The target is a phospholipase/carboxylesterase/thioesterase domain-containing protein from Trichosporonaceae.

Target sequence: MAETPITLKPAQATPSAPKPAPTRAALKPWDFEYVPAKDGKDANLLIMFHGLGDTKAPFAGLARQMSLPSTAVLSLQAPNPVPLMDNPSWSWYNTFDPMFNPLPNPDPSPTLPALRTLLAQLVGLGWRLPQIHLFGWAQGGTMALELALSVGRESVDVQLESGESVSGKRLGSVVSVCAGLESFPTGENKAATPALWFTRTDPRSVVEQRTEAALRKGFAHLEIVRGDAARGQDMPRSTAEWTGIMRFWGQVLARGDEGWKGDGEVYEVVRS

Starting minibinder sequence: MSFELDVYVSDSGDPRARRYRRLVDELESLLEEAVENDDEAMFREAMESLLVEITSFKQRYGGDFDIDVNIKVSLN

A model of the two together, with the target as the first chain:
Amino acid sequence: MAETPITLKPAQATPSAPKPAPTRAALKPWDFEYVPAKDGKDANLLIMFHGLGDTKAPFAGLARQMSLPSTAVLSLQAPNPVPLMDNPSWSWYNTFDPMFNPLPNPDPSPTLPALRTLLAQLVGLGWRLPQIHLFGWAQGGTMALELALSVGRESVDVQLESGESVSGKRLGSVVSVCAGLESFPTGENKAATPALWFTRTDPRSVVEQRTEAALRKGFAHLEIVRGDAARGQDMPRSTAEWTGIMRFWGQVLARGDEGWKGDGEVYEVVRS
Amino acid sequence: MSFELDVYVSDSGDPRARRYRRLVDELESLLEEAVENDDEAMFREAMESLLVEITSFKQRYGGDFDIDVNIKVSLN
């Protein structure tokens, strides 16, 4: 087998220059905890969406533990307080009707306009949509998926102070842990945002099959990572369970300047 | 307004189950007070919080405990 002569060139770096740390005023009305990229290279922003009845704090802690390379994290607090709880608790959308019956199809859409505005605000701070990644657990996972679909259906358009116009219909990725969509995609005009669904249920269950089918209708690229079914629906609990998510992030997170600056060079094979 | 509430969680000695039981009991007391005082605003607030707690506990720990909940609500 003769090797074709290969011209190597460095992988094209995603802009990783530092971006301003967001202030409450810059992302009003959102509450959040921001975890800067440890290496100072803002190649990616990961927005984390907590589950029902939780806060921004546990995911900010997880962000510090993961310390993903060249990745800042915005651990977002859901907008709706749940009063009378022994610990602060928040929700993304209602799951019960006014008569306290479970909604068969809860509607996350009322929260989407504010999240789309958040994306525009982040673009105003120097981010671009392919640098923005979403991660969510349970209700927060659904919220992240629905935002990625919304961006795929209708671009996020921003006029910068410089006069430049920025438009995008694709995020860097979305990861949902143990949650699917509440909307009903038709299979037309699938979102280009790469999606990963982590789940712990038997792939033969009706619920899992319906969830997978809806995700495949909504997203052009879907990876499924299955955890230990004996544990039920929960966050990954071990290095082994995180492996599939970490591999996916290895494929979709932008590299910082490392290969571009030559210290552990990464090359693309360019065939002419 | 009126309500019926039966909540069961296995392994009642586990700290997670104890915290859940305590919060459910506190919210049930607020519901009873709201019914007694005909306070629909407090009733709705306490019931909403109860439903969130039940839902979030099932999501977080449904694999670790047997959980059974029966709720019936009547509003005017």

All structures and binding changes described here are computational predictions, not measurements.

The first trial changes binder aspartate 64 to glycine, and once this replacement is in the sequence, predicted affinity is lower. Asp64, in the second helix, forms salt bridges with target Arg231 and Arg237, whereas glycine makes no lasting contact. Other contacts shift as well, but the lost charge pairing is the simplest explanation. The starting design is kept.

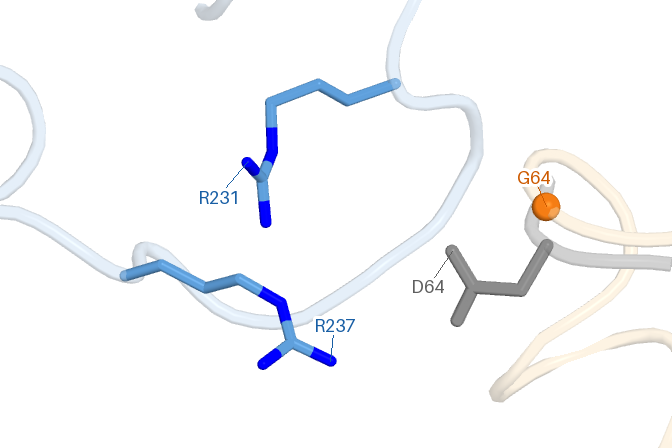
Binder aspartate 64 to glycine beside target Arg231 and Arg237, with the old residue in gray, the new in orange and the target's residues in blue. These views use one predicted model apiece and draw its polar contacts as dashes; a bond that most other predictions lack is treated as absent in the text.

The second trial combines leucine 23 to phenylalanine, leucine 27 to serine, arginine 44 to leucine and alanine 46 to glycine, rendering the binder far less potent in predicted binding. Binder Leu23 and Leu27 originally rest against target Met85 and Leu84, while binder Arg44 lies against target Phe100 and hydrogen-bonds to the backbone of Pro98. The variant cannot be placed reliably on the target and is discarded, with no single replacement identifiable as the cause.

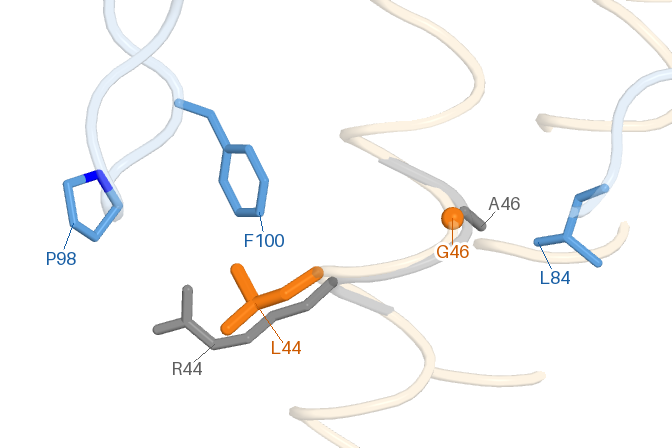
Binder arginine 44 to leucine and alanine 46 to glycine, overlaid on the earlier pose near target Leu84, Pro98 and Phe100.

For the leucine 23 to aspartate variant, computed affinity declines steeply. Leu23, in the binder's first helix, offers target Met85 a nonpolar surface. Aspartate would put a charge against that methionine and near the like charge of target Asp86, which may explain why no credible complex emerges. Leucine stays.

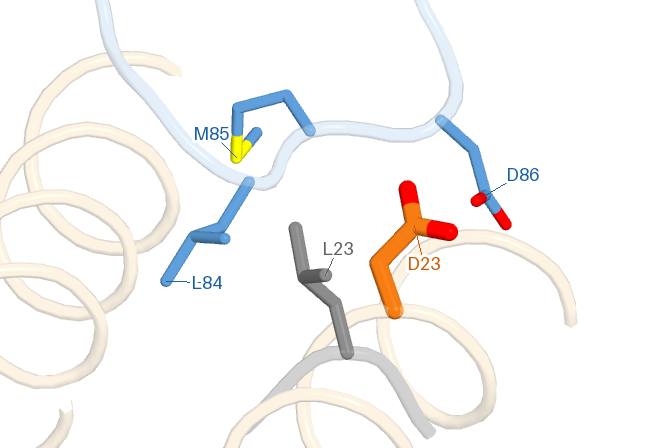
Binder leucine 23 to aspartate near target Leu84, Met85 and Asp86.

The combination of leucine 23 to arginine, glutamate 32 to glutamine, methionine 47 to alanine and valine 52 to isoleucine is predicted to reduce affinity greatly compared with the best design so far. Three nonpolar contacts are altered at once: binder Leu23 with target Met85, binder Met47 with target Phe100, and binder Val52 with target Leu52 and Val82. The bound arrangement becomes uncertain, and the set is dropped.

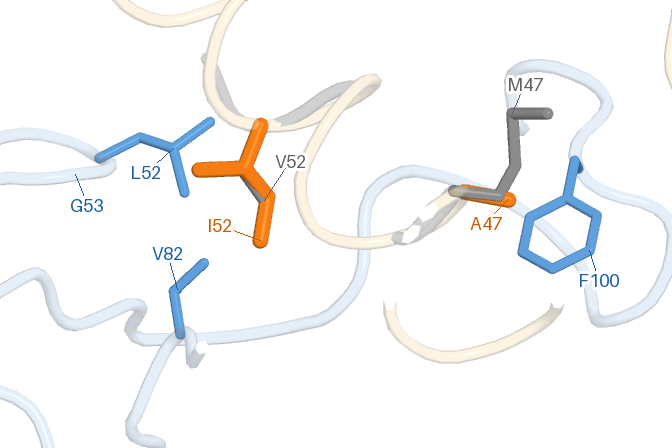
Binder valine 52 to isoleucine and methionine 47 to alanine, overlaid on the earlier pose near target Leu52, Val82 and Phe100.

In the fifth trial, leucine 75 to phenylalanine seems not to matter for predicted binding. Either side chain at this binder loop position lies against target Met99 and Phe100, suggesting room for a ring but little benefit from one. Binder Leu27 also loses contact with target Leu84, and the replacement is not adopted.

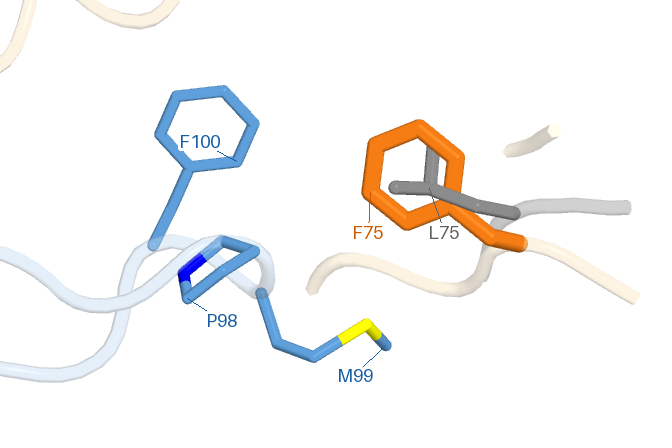
Binder leucine 75 to phenylalanine beside target Pro98, Met99 and Phe100.

According to the model, serine 56 to aspartate probably impairs recognition of the target severely. Binder Ser56, in the second helix, only grazes target Leu52, yet the variant has no dependable binding mode. A plausible reason is the cost of stripping water from a carboxylate beside a nonpolar side chain. Serine is retained.

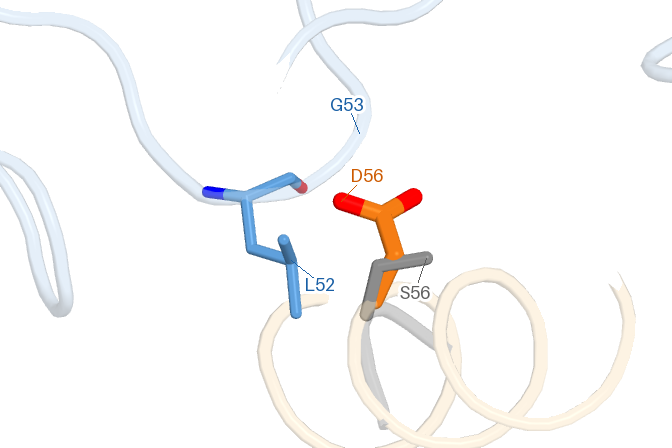
Binder serine 56 to aspartate, overlaid on the earlier pose near target Leu52 and Gly53.

Once the replacement of valine 52 to threonine is made, affinity is expected to be lower. Threonine has nearly the same shape and still meets target Leu52 and Val82, although binder Leu27 loses its contact with target Leu84. Exchanging a methyl group for a hydroxyl probably suits this hydrophobic patch poorly, so matching shape alone appears insufficient. Valine remains.

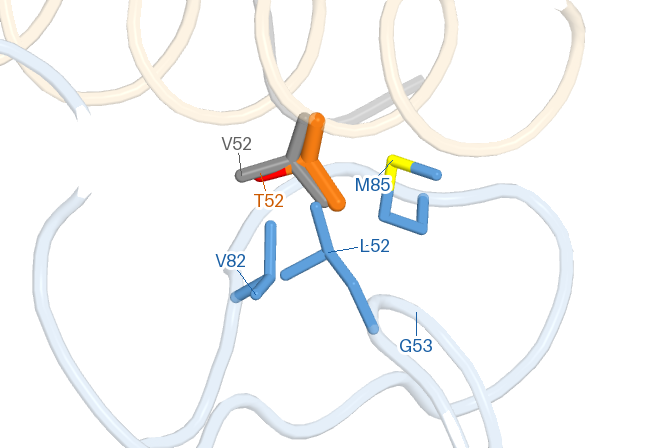
Binder valine 52 to threonine among target Leu52, Gly53, Val82 and Met85.

In the eighth trial, glutamate 26 to arginine renders the binder more potent in modelled binding. Glu26, in the first helix, has no stable partner on the target, whereas arginine forms a salt bridge with target Asp86. Binder Arg19 gives up its own bridge to that aspartate, so the gain may reflect a better-placed pairing, the removal of a nearby negative charge, or both. This variant becomes the best design so far.

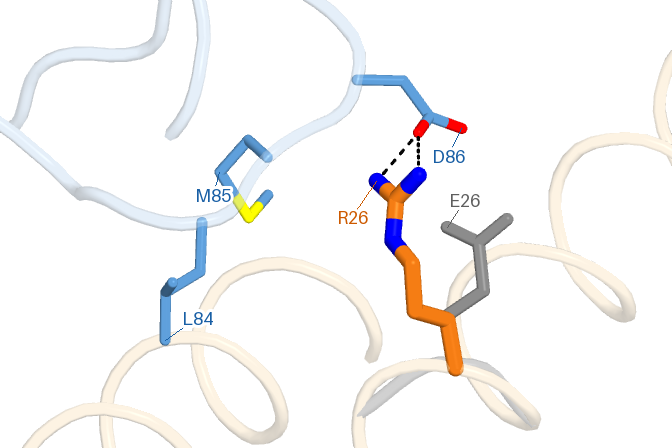
Binder glutamate 26 to arginine beside target Leu84, Met85 and Asp86.

For the glutamate 45 to alanine variant of that design, predicted affinity holds steady. Binder Glu45, in the second helix, lies across target Pro83 and Leu84, which alanine scarcely reaches. Glutamate therefore seems to contribute little on balance, despite its place in the interface. The replacement is not carried forward.

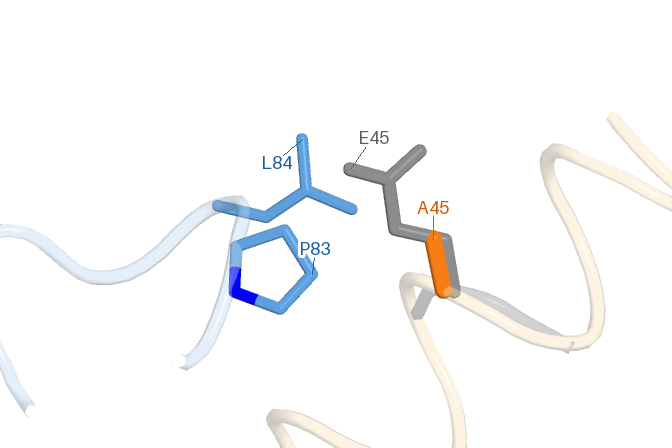
Binder glutamate 45 to alanine beside target Pro83 and Leu84.

Glutamine 59 to glutamate, compared with the best design so far, is predicted to preserve affinity. Both side chains extend from the second helix and only brush target Leu52, Trp137, Ala138 and Gln233. The new charge finds no salt bridge and presumably stays exposed to water. Glutamine is kept.

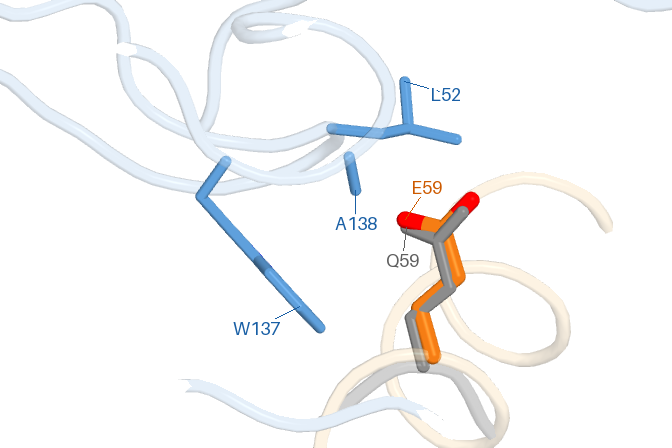
Binder glutamine 59 to glutamate near target Leu52, Trp137 and Ala138.

The eleventh trial joins leucine 23 to methionine, arginine 26 to asparagine, arginine 44 to phenylalanine and glutamate 45 to aspartate, and seems to hurt predicted binding badly. Asparagine cannot reproduce the salt bridge to target Asp86, and a phenylalanine side chain cannot donate a hydrogen bond to the backbone of target Pro98. Either loss could matter, but no trustworthy complex is available to examine. None of the four is kept.

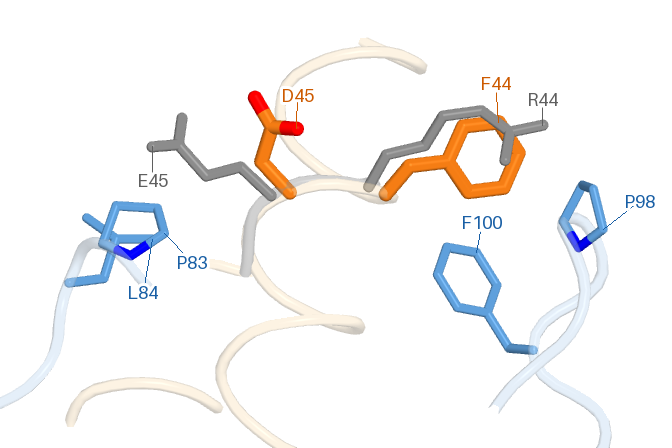
Binder arginine 44 to phenylalanine and glutamate 45 to aspartate, overlaid on the earlier pose near target Pro83, Leu84, Pro98 and Phe100.

In the model, combining methionine 47 to phenylalanine, leucine 51 to isoleucine, valine 52 to glutamate and glutamine 59 to tyrosine probably impairs recognition greatly. Binder Met47 and Leu51 previously meet target Phe100, with Leu51 also reaching target Phe96. Glutamate facing target Leu52 and Val82 is a reasonable suspect, since even threonine is disfavored there, but its effect is not isolated. The variant lacks a reliable placement and is set aside.

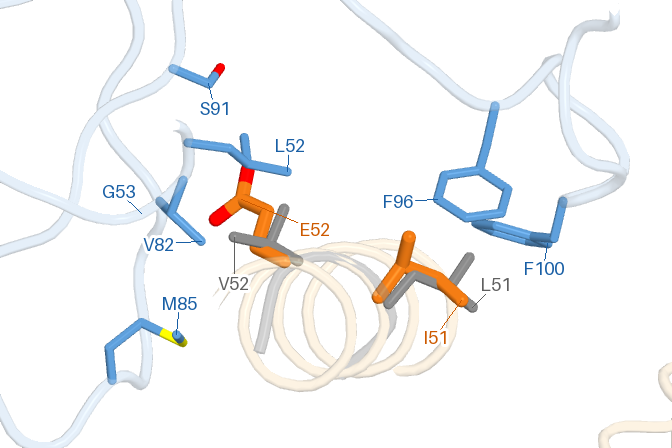
Binder valine 52 to glutamate and leucine 51 to isoleucine, overlaid on the earlier pose near target Leu52, Val82, Met85, Phe96 and Phe100.

With phenylalanine 43 to valine in the sequence, computed affinity is much lower. Binder Phe43, in the second helix, makes only glancing contact with target Phe100, too little to explain why no convincing complex is found. The ring may instead support the binder's own fold, and it is retained.

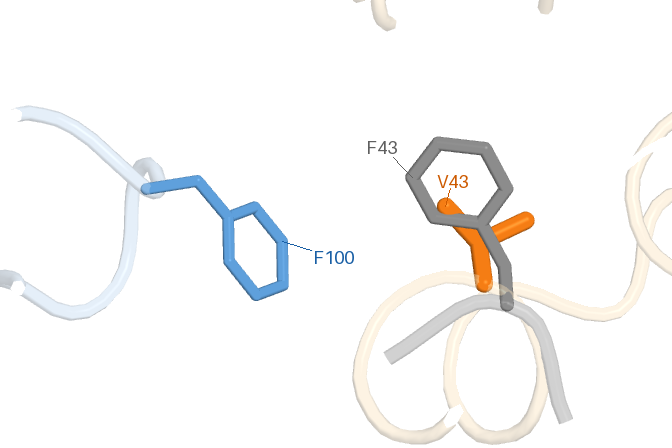
Binder phenylalanine 43 to valine, overlaid on the earlier pose near target Phe100.

The fourteenth trial combines arginine 18 to lysine, glutamate 45 to lysine, threonine 55 to glutamine and glutamine 59 to aspartate, rendering the binder more potent in predicted binding. Each new residue behaves much like its predecessor: Lys18 has no persistent contact, Lys45 lies against target Pro83 and Leu84, Gln55 meets target Leu52, and Asp59 remains peripheral. The contacts do not explain the gain, and no one replacement can be credited. All four enter the best design so far.

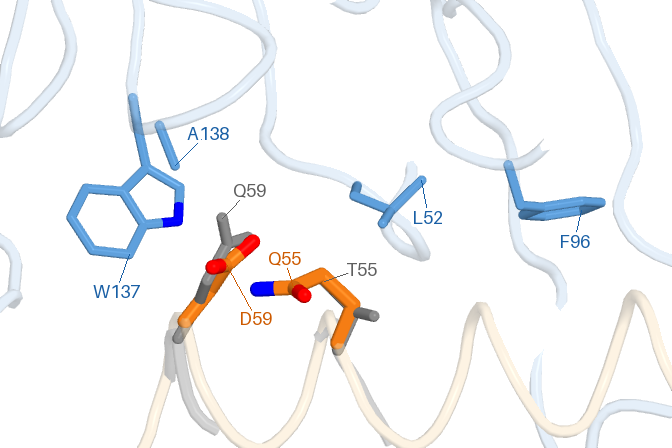
Binder glutamine 59 to aspartate and threonine 55 to glutamine near target Leu52, Phe96, Trp137 and Ala138.

For the glutamate 48 to glycine variant, modelled affinity improves. Binder Glu48, in the second helix, presses against target Phe96, whereas glycine only skims target Phe96 and Phe100. Removing a carboxylate from beside these aromatic rings may outweigh both the lost contact and glycine's usual cost to helix stability. The replacement is carried forward.

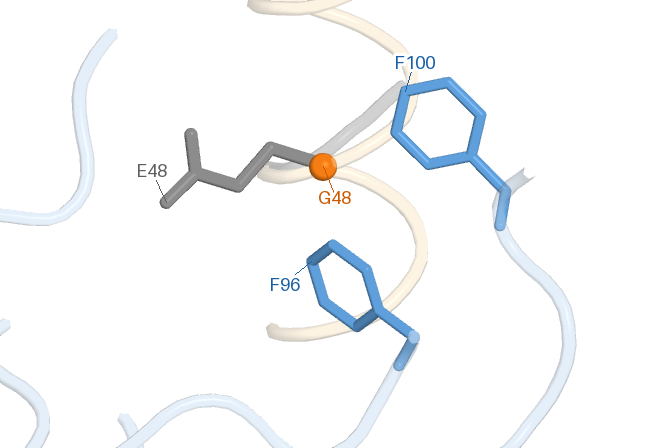
Binder glutamate 48 to glycine beside target Phe96 and Phe100.

Together, glutamate 36 to aspartate, lysine 45 to isoleucine, methionine 47 to leucine and glycine 62 to glutamate are predicted to reduce affinity sharply relative to the best design so far. Binder Ile45 still meets target Pro83 and Leu84, binder Leu47 still meets target Phe100, and the other two positions make no lasting contact. Val73, in the binder's second strand, does lose contact with target Phe100, but this does not clearly account for so large a decline. The set is rejected.

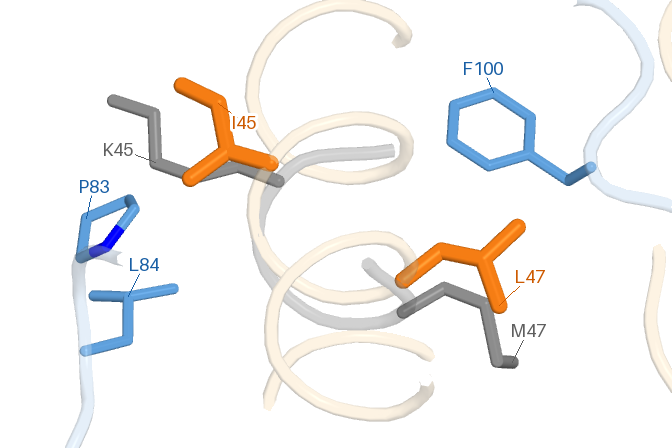
Binder lysine 45 to isoleucine and methionine 47 to leucine beside target Pro83, Leu84 and Phe100.

The seventeenth trial, comprising leucine 27 to glutamate, lysine 45 to arginine, aspartate 66 to lysine and leucine 75 to isoleucine, seems to hurt computed binding severely. Binder Leu27 previously covers target Leu84, and binder Leu75 lies against target Met99 and Phe100. A charge at position 27 could spoil the first of these contacts, although the bound structure is too uncertain to check and the other replacements may contribute. The variant is not adopted.

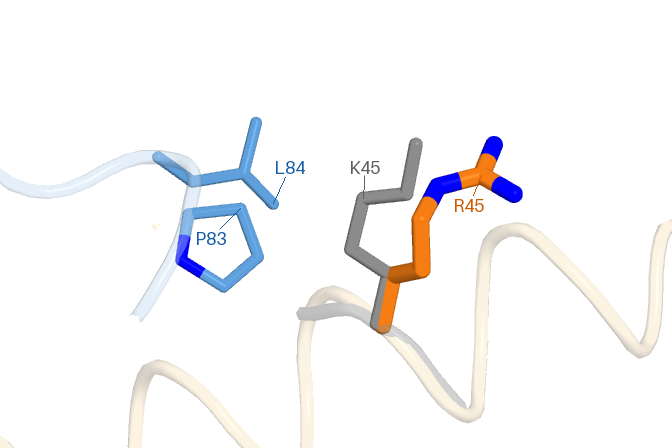
Binder lysine 45 to arginine, overlaid on the earlier pose near target Pro83 and Leu84.

The best design overall comes from the fifteenth trial and differs from the start at Lys18, Arg26, Lys45, Gly48, Gln55 and Asp59. Its interface is modelled with confidence, and it is predicted to bind far better than the starting design.

Final sequence: MSFELDVYVSDSGDPRAKRYRRLVDRLESLLEEAVENDDEAMFRKAMGSLLVEIQSFKDRYGGDFDIDVNIKVSLN

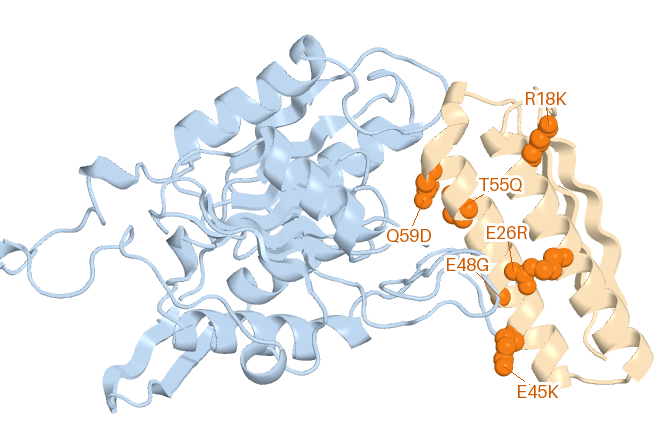
The final complex, with the target in pale blue, the binder in pale orange and the side chains that differ from the start as orange spheres.

Against this target, the predictions favor a largely nonpolar binding face. Binder Leu23, Leu27 and Leu30 cover target Leu84 and Met85, and binder Val52 fits against target Leu52 and Val82. Binder Met47, Leu51, Val73 and Leu75 gather around the target loop bearing Phe96, Met99 and Phe100. Single replacements support keeping Leu23, Val52 and the scarcely contacting Phe43 in the binder, whereas position 75 accepts phenylalanine and position 45 tolerates alanine.

Around this face, the predictions favor charges with complementary partners, most clearly binder Arg26 with target Asp86 and binder Asp64 with target Arg237. The final model also pairs binder Arg60 with target Asp54, and binder Arg26, Arg44 and Ser49 hydrogen-bond to the target backbone at Leu84, Pro98 and Pro83, respectively, although no trial isolates these interactions. What the predictions chiefly disfavor is a polar or acidic group against the target's hydrophobic surface: aspartate at binder position 23 or 56, threonine at 52, and glutamate at 48, where glycine does better despite making less contact.